# Mutants of a minibinder against a YpoC-like protein

The target is a YpoC-like domain-containing protein from Domibacillus. Its site is a mostly helical surface with aromatic and charged side chains, facing a minibinder of 85 residues.

Target sequence: MKKIVILPESLRFFSEEQHISLPEKLDEYPYFLYELTGEKTPWLKEQHGLPELLPIWERLVAAVKEKHRQRQKDVQEEMNALLALFFMALFWVNGSPAAPAVWKQREAELSIKPINFRERFQFIVAGPYTYAAFRQLVELMSELRKAAAVNAIRKR

Starting binder sequence: MEEAERLIRELARLVEGGVIGSRGLKDVILSIIDELLRAEGEEVEEKLEELESVFEEDGNPKLEFPRRAMRLIREIRRAWRRERR

Here is the predicted structure of the unmutated complex.
């Protein structure tokens, strides 16, 4: 049987439930594997856990692209996973565990982020399962990765 | 490619001058149009399908130009297929 844990308020973006089963994978609901388990602290690593995130991200992006090409509209599961992975990447590159439920309050403190992040991400959250939201999210991740790479060069 | 490119630019003008219901949506649409202007071969159909997806999902009756935009997309596809090499 999977362990049941209390879902911290900071992680209650996809669910308002207090008690949830621990995920076994980064892309498994309720996401935020390392924030919930404490088994690793990728946000403290030199590459901020991106090497583990990005292959999963790319697989899910390809899946959503294929569903849209075939005019399949049931992308909620994939888009939620992509949003969770983006939150992990965003906070991890800034040295913090993910805090998706309070992202609006925290975004001003994040120095490594896409240009015009608040407005662009609010657009995504307002309608997260559209093709336009998917396109914007992919662009935000690309910009985040570039910003993180620039920051790593400057710290050398 | 003369007629298809002219129609693509007409679509860009329609979007730029259209209802500003969401800046984020407008930016995504204009980004896809920019990619379409540079697209070749099978990529052209791919970008047209992306535009159709966005306008079909945003078929909100409050948007005054989705019908006109969809008509232009059909005209672009027709022109491109005539001019294809």
């Amino acid at each position: 049987m999977k362990k049941i844990v209390i879902l911290p308020e900071s992680l209650r973006f996809f669910s308002e439930e207090q008690h949830i089963s621990l995920p076994e994978k980064l892309d498994e609901y309720p996401y935020f594997l390392y924030e919930l388990t404490g088994e690793k602290t990728p946000w403290l690593k030199e590459q901020h856990g991106l090497p583990e995130l990005l292959p999963i991200w790319e697989r899910l992006v390809a899946a959503v692209k294929e569903k849209h090409r075939q005019r399949q509209k049931d992308v909620q599961e994939e888009m939620n996973a992509l949003l969770a992975l983006f939150f992990m990447a965003l906070f991890w590159v800034n040295g913090s565990p993910a805090a998706p439920a309070v992202w609006k309050q925290r975004e001003a403190e994040l120095s490594i982020k896409p240009i015009n992040f608040r407005e662009r991400f609010q657009f995504i959250v307002a309608g997260p399962y559209t093709y336009a939201a998917f396109r914007q999210l992919v662009e935000l991740m690309s910009e985040l990765r570039k910003a993180a790479a620039v920051n790593a060069i400057r710290k050398r | 490619m003369e007629e298809a490119e002219r129609l693509i630019r007409e679509l860009a003008r329609l979007v730029e001058g259209g209802v500003i219901g969401s800046r984020g949506l407008k930016d995504v649409i204009l980004s896809i149009i920019d990619e379409l202007l540079r697209a070749e071969g099978e990529e052209v159909e791919e970008k047209l399908e992306e535009l159709e997806s966005v306008f079909e999902e945003d078929g909100n009756p409050k948007l005054e130009f989705p019908r006109r935009a969809m008509r232009l997309i059909r005209e672009i596809r027709r022109a491109w297929r005539r001019e294809r090499r």

Each effect reported here, like each structure, is computed rather than measured. At the start, binder helix 2 lies against target Phe123, Ala132, Arg135 and Gln136, while helix 3 meets target Arg71, Thr130, Tyr131 and Arg135. Each mutant is made from, and compared with, the best design so far, called the parent.

(1) Glu35Leu replaces a helix 2 glutamate that forms a salt bridge with target Arg135. The mutation leaves the predicted hold on the target far looser than the parent's. The mutant cannot be placed reliably on the target. Leucine cannot pair with a positive charge, so loss of the bridge is the likely cause.

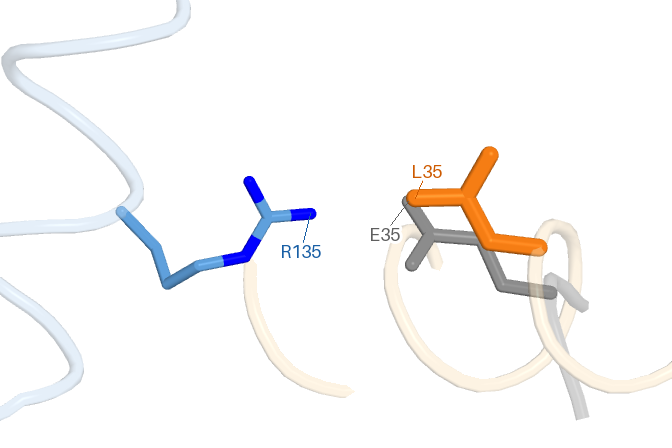
Glu35Leu beside target Arg135, with the old side chain in gray, the new one in orange and the target residue in blue. Throughout, dashed lines are the polar contacts of just the one model drawn; only those that persist from model to model count as bonds in the text.

(2) Glu46Tyr/Lys47Glu alters helix 3, where Glu46 has no lasting target contact and Lys47 sits near the like charge of target Arg135. Carrying both mutations, the binder is predicted to be greatly impaired in binding. Its position becomes uncertain. Reversing the charge at 47 might have relieved a repulsion, so the parent's contacts do not explain the loss.

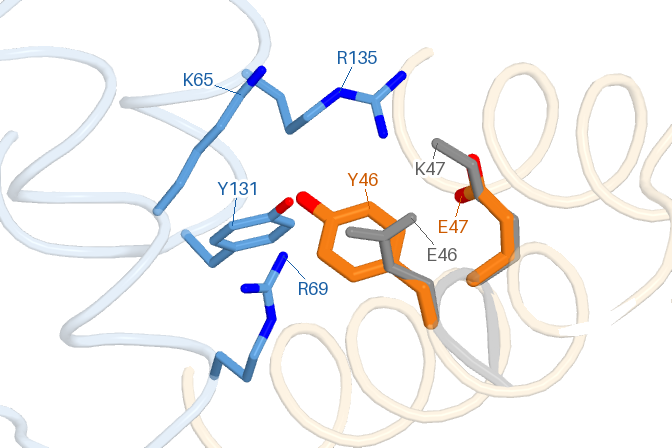
Glu46Tyr/Lys47Glu overlaid on the parent's pose, with target Lys65, Arg69, Tyr131 and Arg135.

(3) Ile32Trp/Glu50Phe changes both interface helices. Ile32 rests against target Arg135, and Glu50 both pairs with that arginine and hydrogen-bonds to target Tyr131. The predicted outcome is a strongly destabilized complex. No dependable arrangement emerges; the large rings may crowd the site, and phenylalanine cannot make the polar bonds of Glu50.

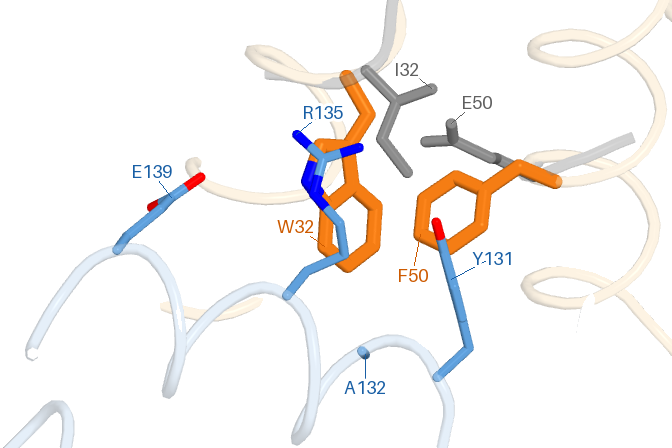
Ile32Trp/Glu50Phe overlaid on the parent's pose, with target Tyr131, Ala132, Arg135 and Glu139.

(4) Ser31His enlarges a helix 2 residue that only grazes target Arg135 and Glu139. This mutation has an essentially neutral influence on predicted binding, and the parent is retained. His31 lies against target Glu139 and hydrogen-bonds to it, perhaps gaining no more than it costs to displace water.

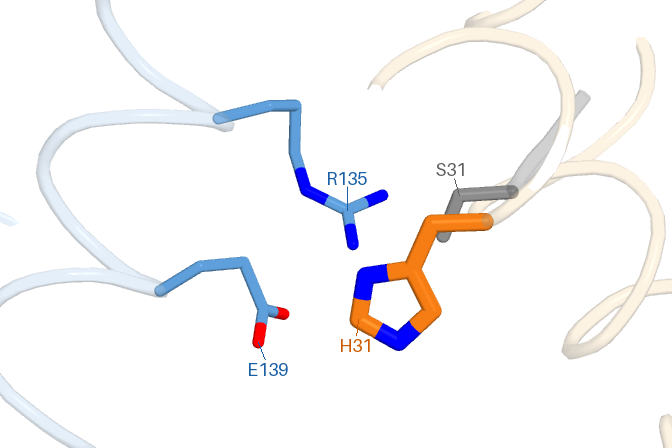
Ser31His with target Arg135 and Glu139.

(5) Glu57Val removes a helix 3 glutamate that touches target Thr130 and Tyr131 and hydrogen-bonds to the Tyr131 backbone. The computed effect is unfavorable for binding. The new contacts are uncertain, but a valine side chain cannot accept that hydrogen bond, which may account for the decline.

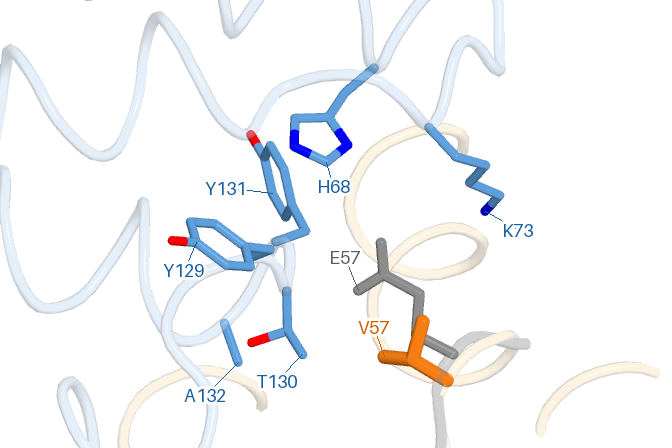
Glu57Val with target Tyr129, Thr130, Tyr131 and Ala132.

(6) Val28Tyr/Glu57Leu replaces the same backbone-bonded glutamate along with helix 2 Val28, which nestles against target Ala132, Arg135 and Gln136. The pair leaves the modelled grip much looser than the parent's. The binder has no well-defined placement. Tyrosine may be too large for the valine's space, and leucine lacks a polar group, but their effects cannot be separated.

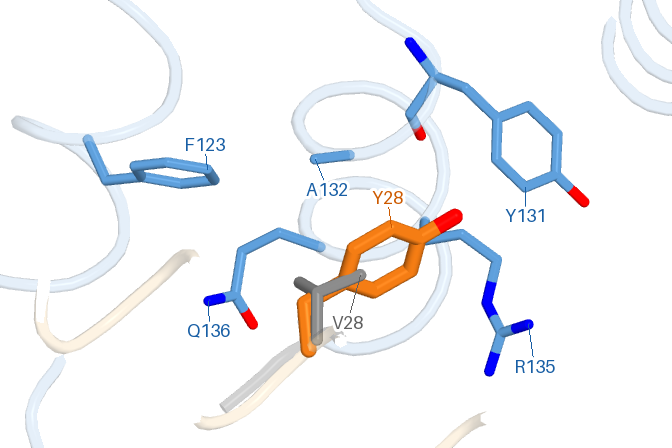
Val28Tyr overlaid on the parent's pose, with target Phe123, Ala132, Arg135 and Gln136.

(7) Gly24Thr/Leu25Val changes neighbors in helix 2, where Gly24 brushes target Phe123 and Gln136 and Leu25 leans on Phe123. With these mutations, the binder is improved in predicted binding and becomes the parent. Thr24 now sits against both target residues, Val25 still meets Phe123, and binder Ser53 gains a hydrogen bond to target His68. Threonine plausibly fills space that glycine leaves empty, although it is not tested alone.

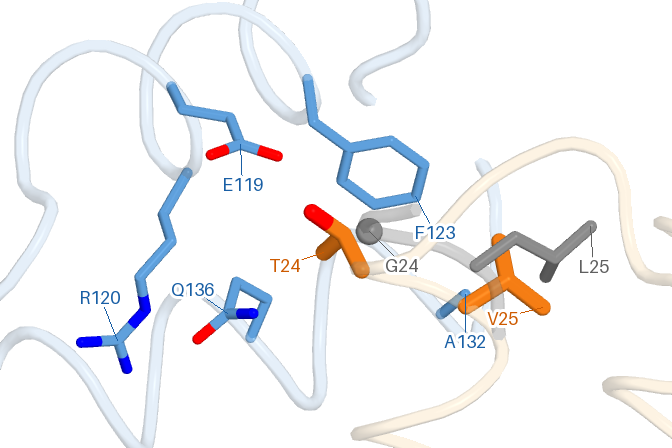
Gly24Thr/Leu25Val with target Arg120, Phe123, Ala132 and Gln136.

(8) Thr24Met/Glu35Gln exchanges the threonine lying on target Phe123 and Gln136 and neutralizes the glutamate paired with target Arg135. The computed result is a less stable complex. Met24 reaches target Glu119, Arg120 and Phe123, Gln35 hydrogen-bonds to Arg135, and binder Ser31 bonds to target Glu139. These contacts probably fail to make up for the salt bridge, though methionine may also contribute to the loss.

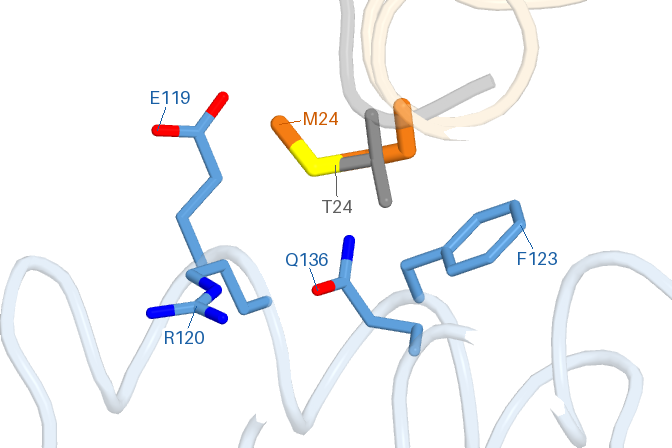
Thr24Met with target Glu119, Arg120, Phe123 and Gln136.

(9) Glu35Phe puts an aromatic ring in place of the helix 2 partner of target Arg135. The mutation strongly disfavors predicted binding. No trustworthy pose results. As with leucine, a hydrophobic side chain appears to be a poor substitute for the negative charge.

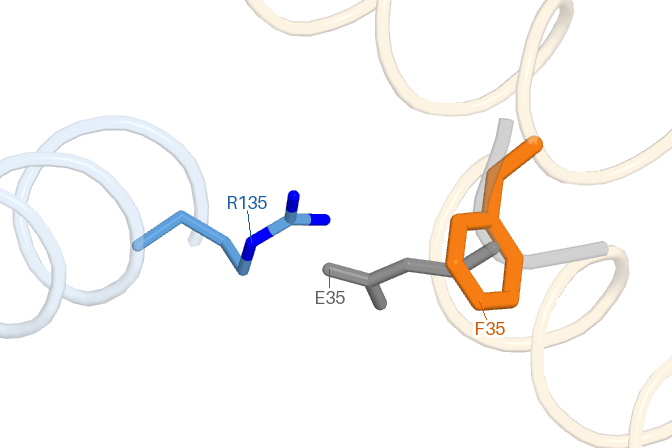
Glu35Phe with target Arg135.

(10) Glu52Gln/Glu57His removes two helix 3 charges. In this parent Glu52 makes only glancing contact with target Arg71, while Glu57 touches target Thr130 and bonds to the Tyr131 backbone. The expected effect on binding is highly unfavorable. The mutant's contacts are unresolved; loss of the Glu57 bond would fit mutants 5 and 6, without excluding a role for position 52.

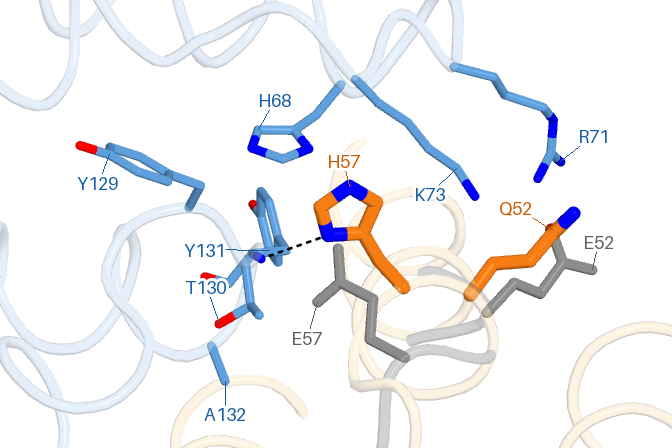
Glu52Gln/Glu57His with target His68, Arg71, Thr130 and Tyr131.

(11) Trp80Arg changes a helix 4 residue with no persistent target contact. It leaves the predicted hold about as it was and is not carried forward. Arg80 also stays clear of the target, which likely explains the tolerance. A salt bridge appears between binder Glu49 and target Arg71 without evident benefit.

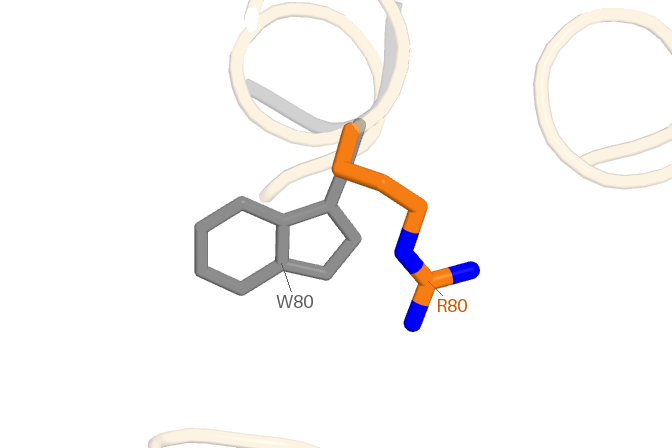
Trp80Arg, with no target residue near enough to draw.

(12) Ser53Glu replaces a helix 3 serine that hydrogen-bonds to target His68 and touches target Tyr131. Carrying it, the binder is essentially unchanged in computed binding, so the parent stands. Glu53 keeps both interactions and also lies against His68, suggesting that either side chain can serve here.

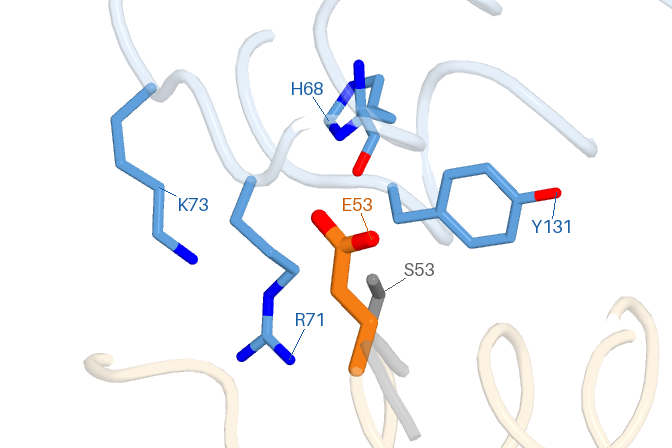
Ser53Glu with target His68, Arg71, Lys73 and Tyr131.

(13) Glu35Asn/Ser53Arg alters the glutamate bridged to target Arg135 and the serine that meets target His68 and Tyr131. Together they destabilize the modelled complex. Asn35 scarcely reaches Arg135, and Arg53 stays on Tyr131 but loses the His68 bond and approaches target Arg71. Binder Ser31 gains a bond to Arg135, while binder Glu57 loses its packing against Tyr131. The missing bridge and repulsion from Arg71 are both plausible causes.

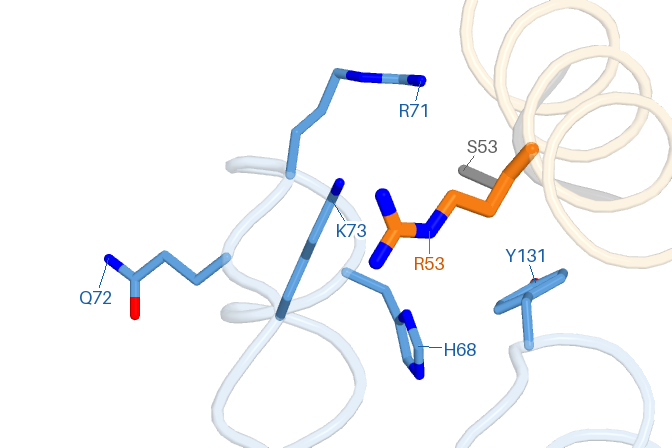
Ser53Arg with target His68, Arg71, Lys73 and Tyr131.

(14) Val25Leu/Glu49Asn restores leucine at the contact with target Phe123 and replaces a helix 3 glutamate that skims target His68 and Arg69. The pair strongly favors predicted binding, and this mutant becomes the parent. Leu25 rests on Phe123, and Asn49 lightly touches target His68 and Arg71. Binder Thr24 gains contact with target Arg120 and binder Ser31 bonds to target Arg135, although Glu57 loses its packing against target Tyr131. The longer leucine may cover the Phe123 ring better, but neither mutation can be credited alone.

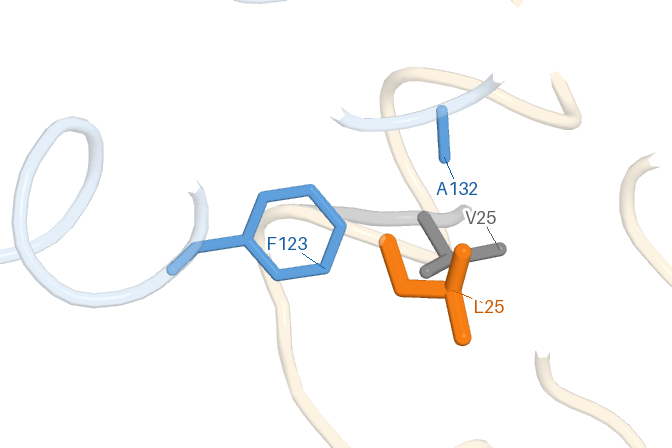
Val25Leu with target Phe123 and Ala132.

(15) Val19Pro changes a binder loop residue that has no regular contact with the target. The predicted effect is favorable for binding, and the mutation is kept. Pro19 likewise lacks a target partner, so contacts do not explain the gain. Proline may stiffen the loop leading into helix 2.

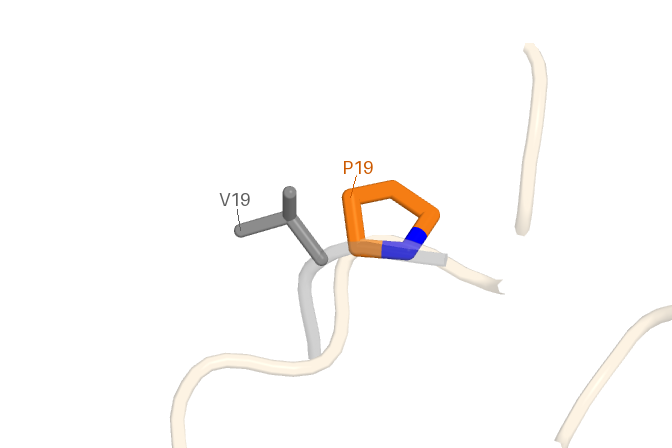
Val19Pro, with no target residue close enough to show.

(16) Ser31Glu/Glu52Lys replaces a serine hydrogen-bonded to target Arg135 and a glutamate that, in this parent, forms a salt bridge with target Arg71. The mutations leave the computed hold far looser. The binder finds no settled position. Lys52 may repel Arg71, and Glu31 may come too near the negative charge of target Glu139.

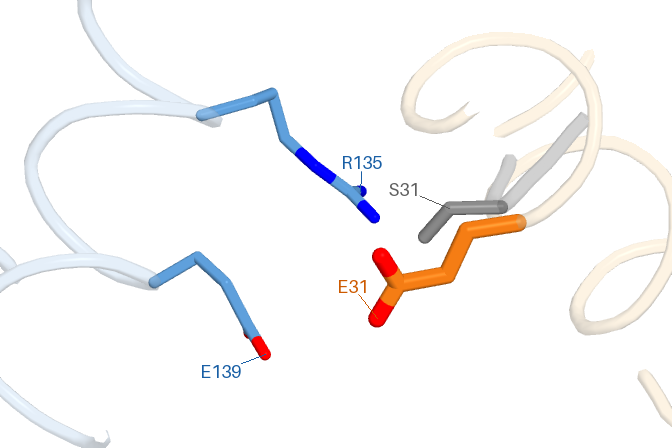
Ser31Glu overlaid on the parent's pose, with target Arg135 and Glu139.

(17) Val28Ser/Glu57Tyr changes the valine seated on target Ala132 and Arg135, and the glutamate that here engages target Lys73, Thr130 and the Tyr131 backbone. With both, the binder is severely impaired in predicted binding. Ser28 hardly meets target Arg135 and Gln136, while Tyr57 lies against target His68, Arg71, Gln72 and Lys73 and bonds to the Gln72 backbone. Binder Asp58 takes over the Thr130 contact and the Tyr131 backbone bond, but binder Ser31 and Asn49 lose hydrogen bonds to Arg135 and Arg71, respectively. The interface appears to shift, with new contacts that do not repay those lost.

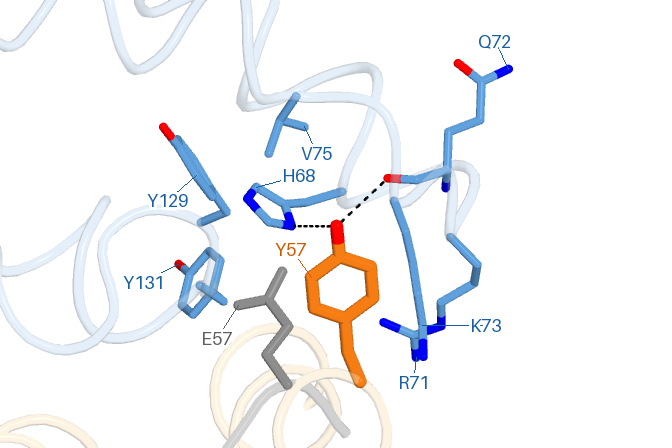
Glu57Tyr, with the parent overlaid on the mutant's pose, beside target His68, Arg71, Gln72 and Lys73.

(18) Gly59Phe adds a ring in the loop after helix 3, where glycine has no sustained target contact. The predicted outcome is a more stable complex, and the mutation is retained. Phe59 makes no lasting contact either, but neighboring Asp58 now touches target Thr130. The benefit may be indirect, through the shape of the loop.

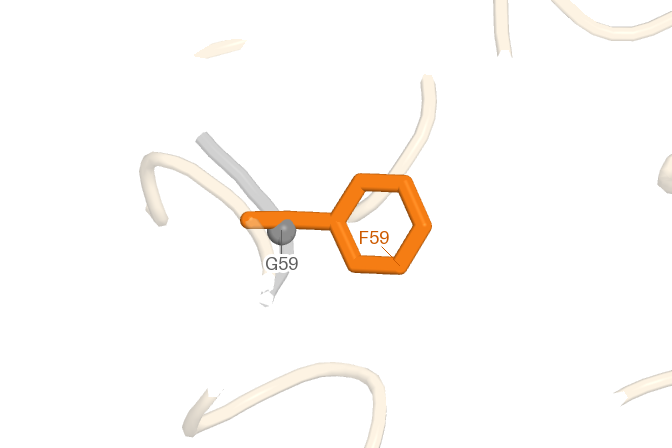
Gly59Phe, with no target residue within drawing range.

Mutant 18 is the best design overall, with a confidently modelled interface and far better predicted binding than the start. It differs from the starting binder by Val19Pro/Gly24Thr/Glu49Asn/Gly59Phe.

Final binder sequence: MEEAERLIRELARLVEGGPIGSRTLKDVILSIIDELLRAEGEEVEEKLNELESVFEEDFNPKLEFPRRAMRLIREIRRAWRRERR

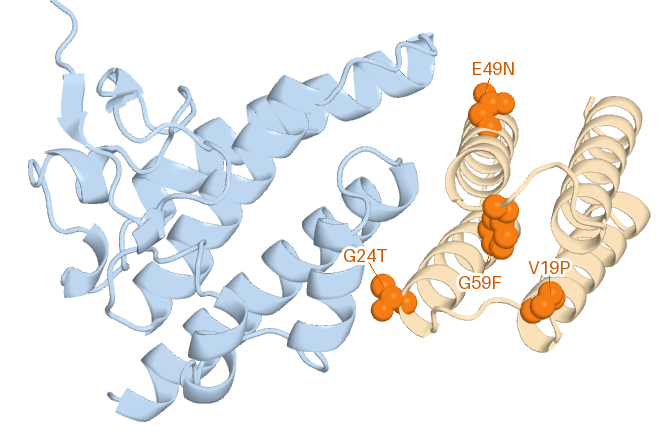
The whole final complex, with the target in pale blue, the binder in pale orange and side chains that differ from the start as orange spheres.

The predictions favor a binder that surrounds target Arg135 with glutamates at 35 and 50, a hydrogen-bonding serine at 31, and aliphatic side chains at 28 and 32. They also favor glutamate at 57 to bond with the backbone of target Tyr131. The evidence is most direct for Glu35 and Glu57, where single mutations weaken predicted binding.

Around this core, the favored binder sets Thr24 and Leu25 against target Phe123, Glu52 opposite target Arg71, and serine or glutamate at 53 toward target His68. Asn49 is supported only together with Leu25, while Pro19 and Phe59 in the loops each help without steadily touching the target. The predictions argue against losing the charge at 35 or 57. On the less certain evidence of paired mutations, they also disfavor tyrosine or serine at 28, large aromatic rings at 32 and 50, Tyr46 with Glu47, glutamate at 31, and positive charges at 52 or 53 near target Arg71.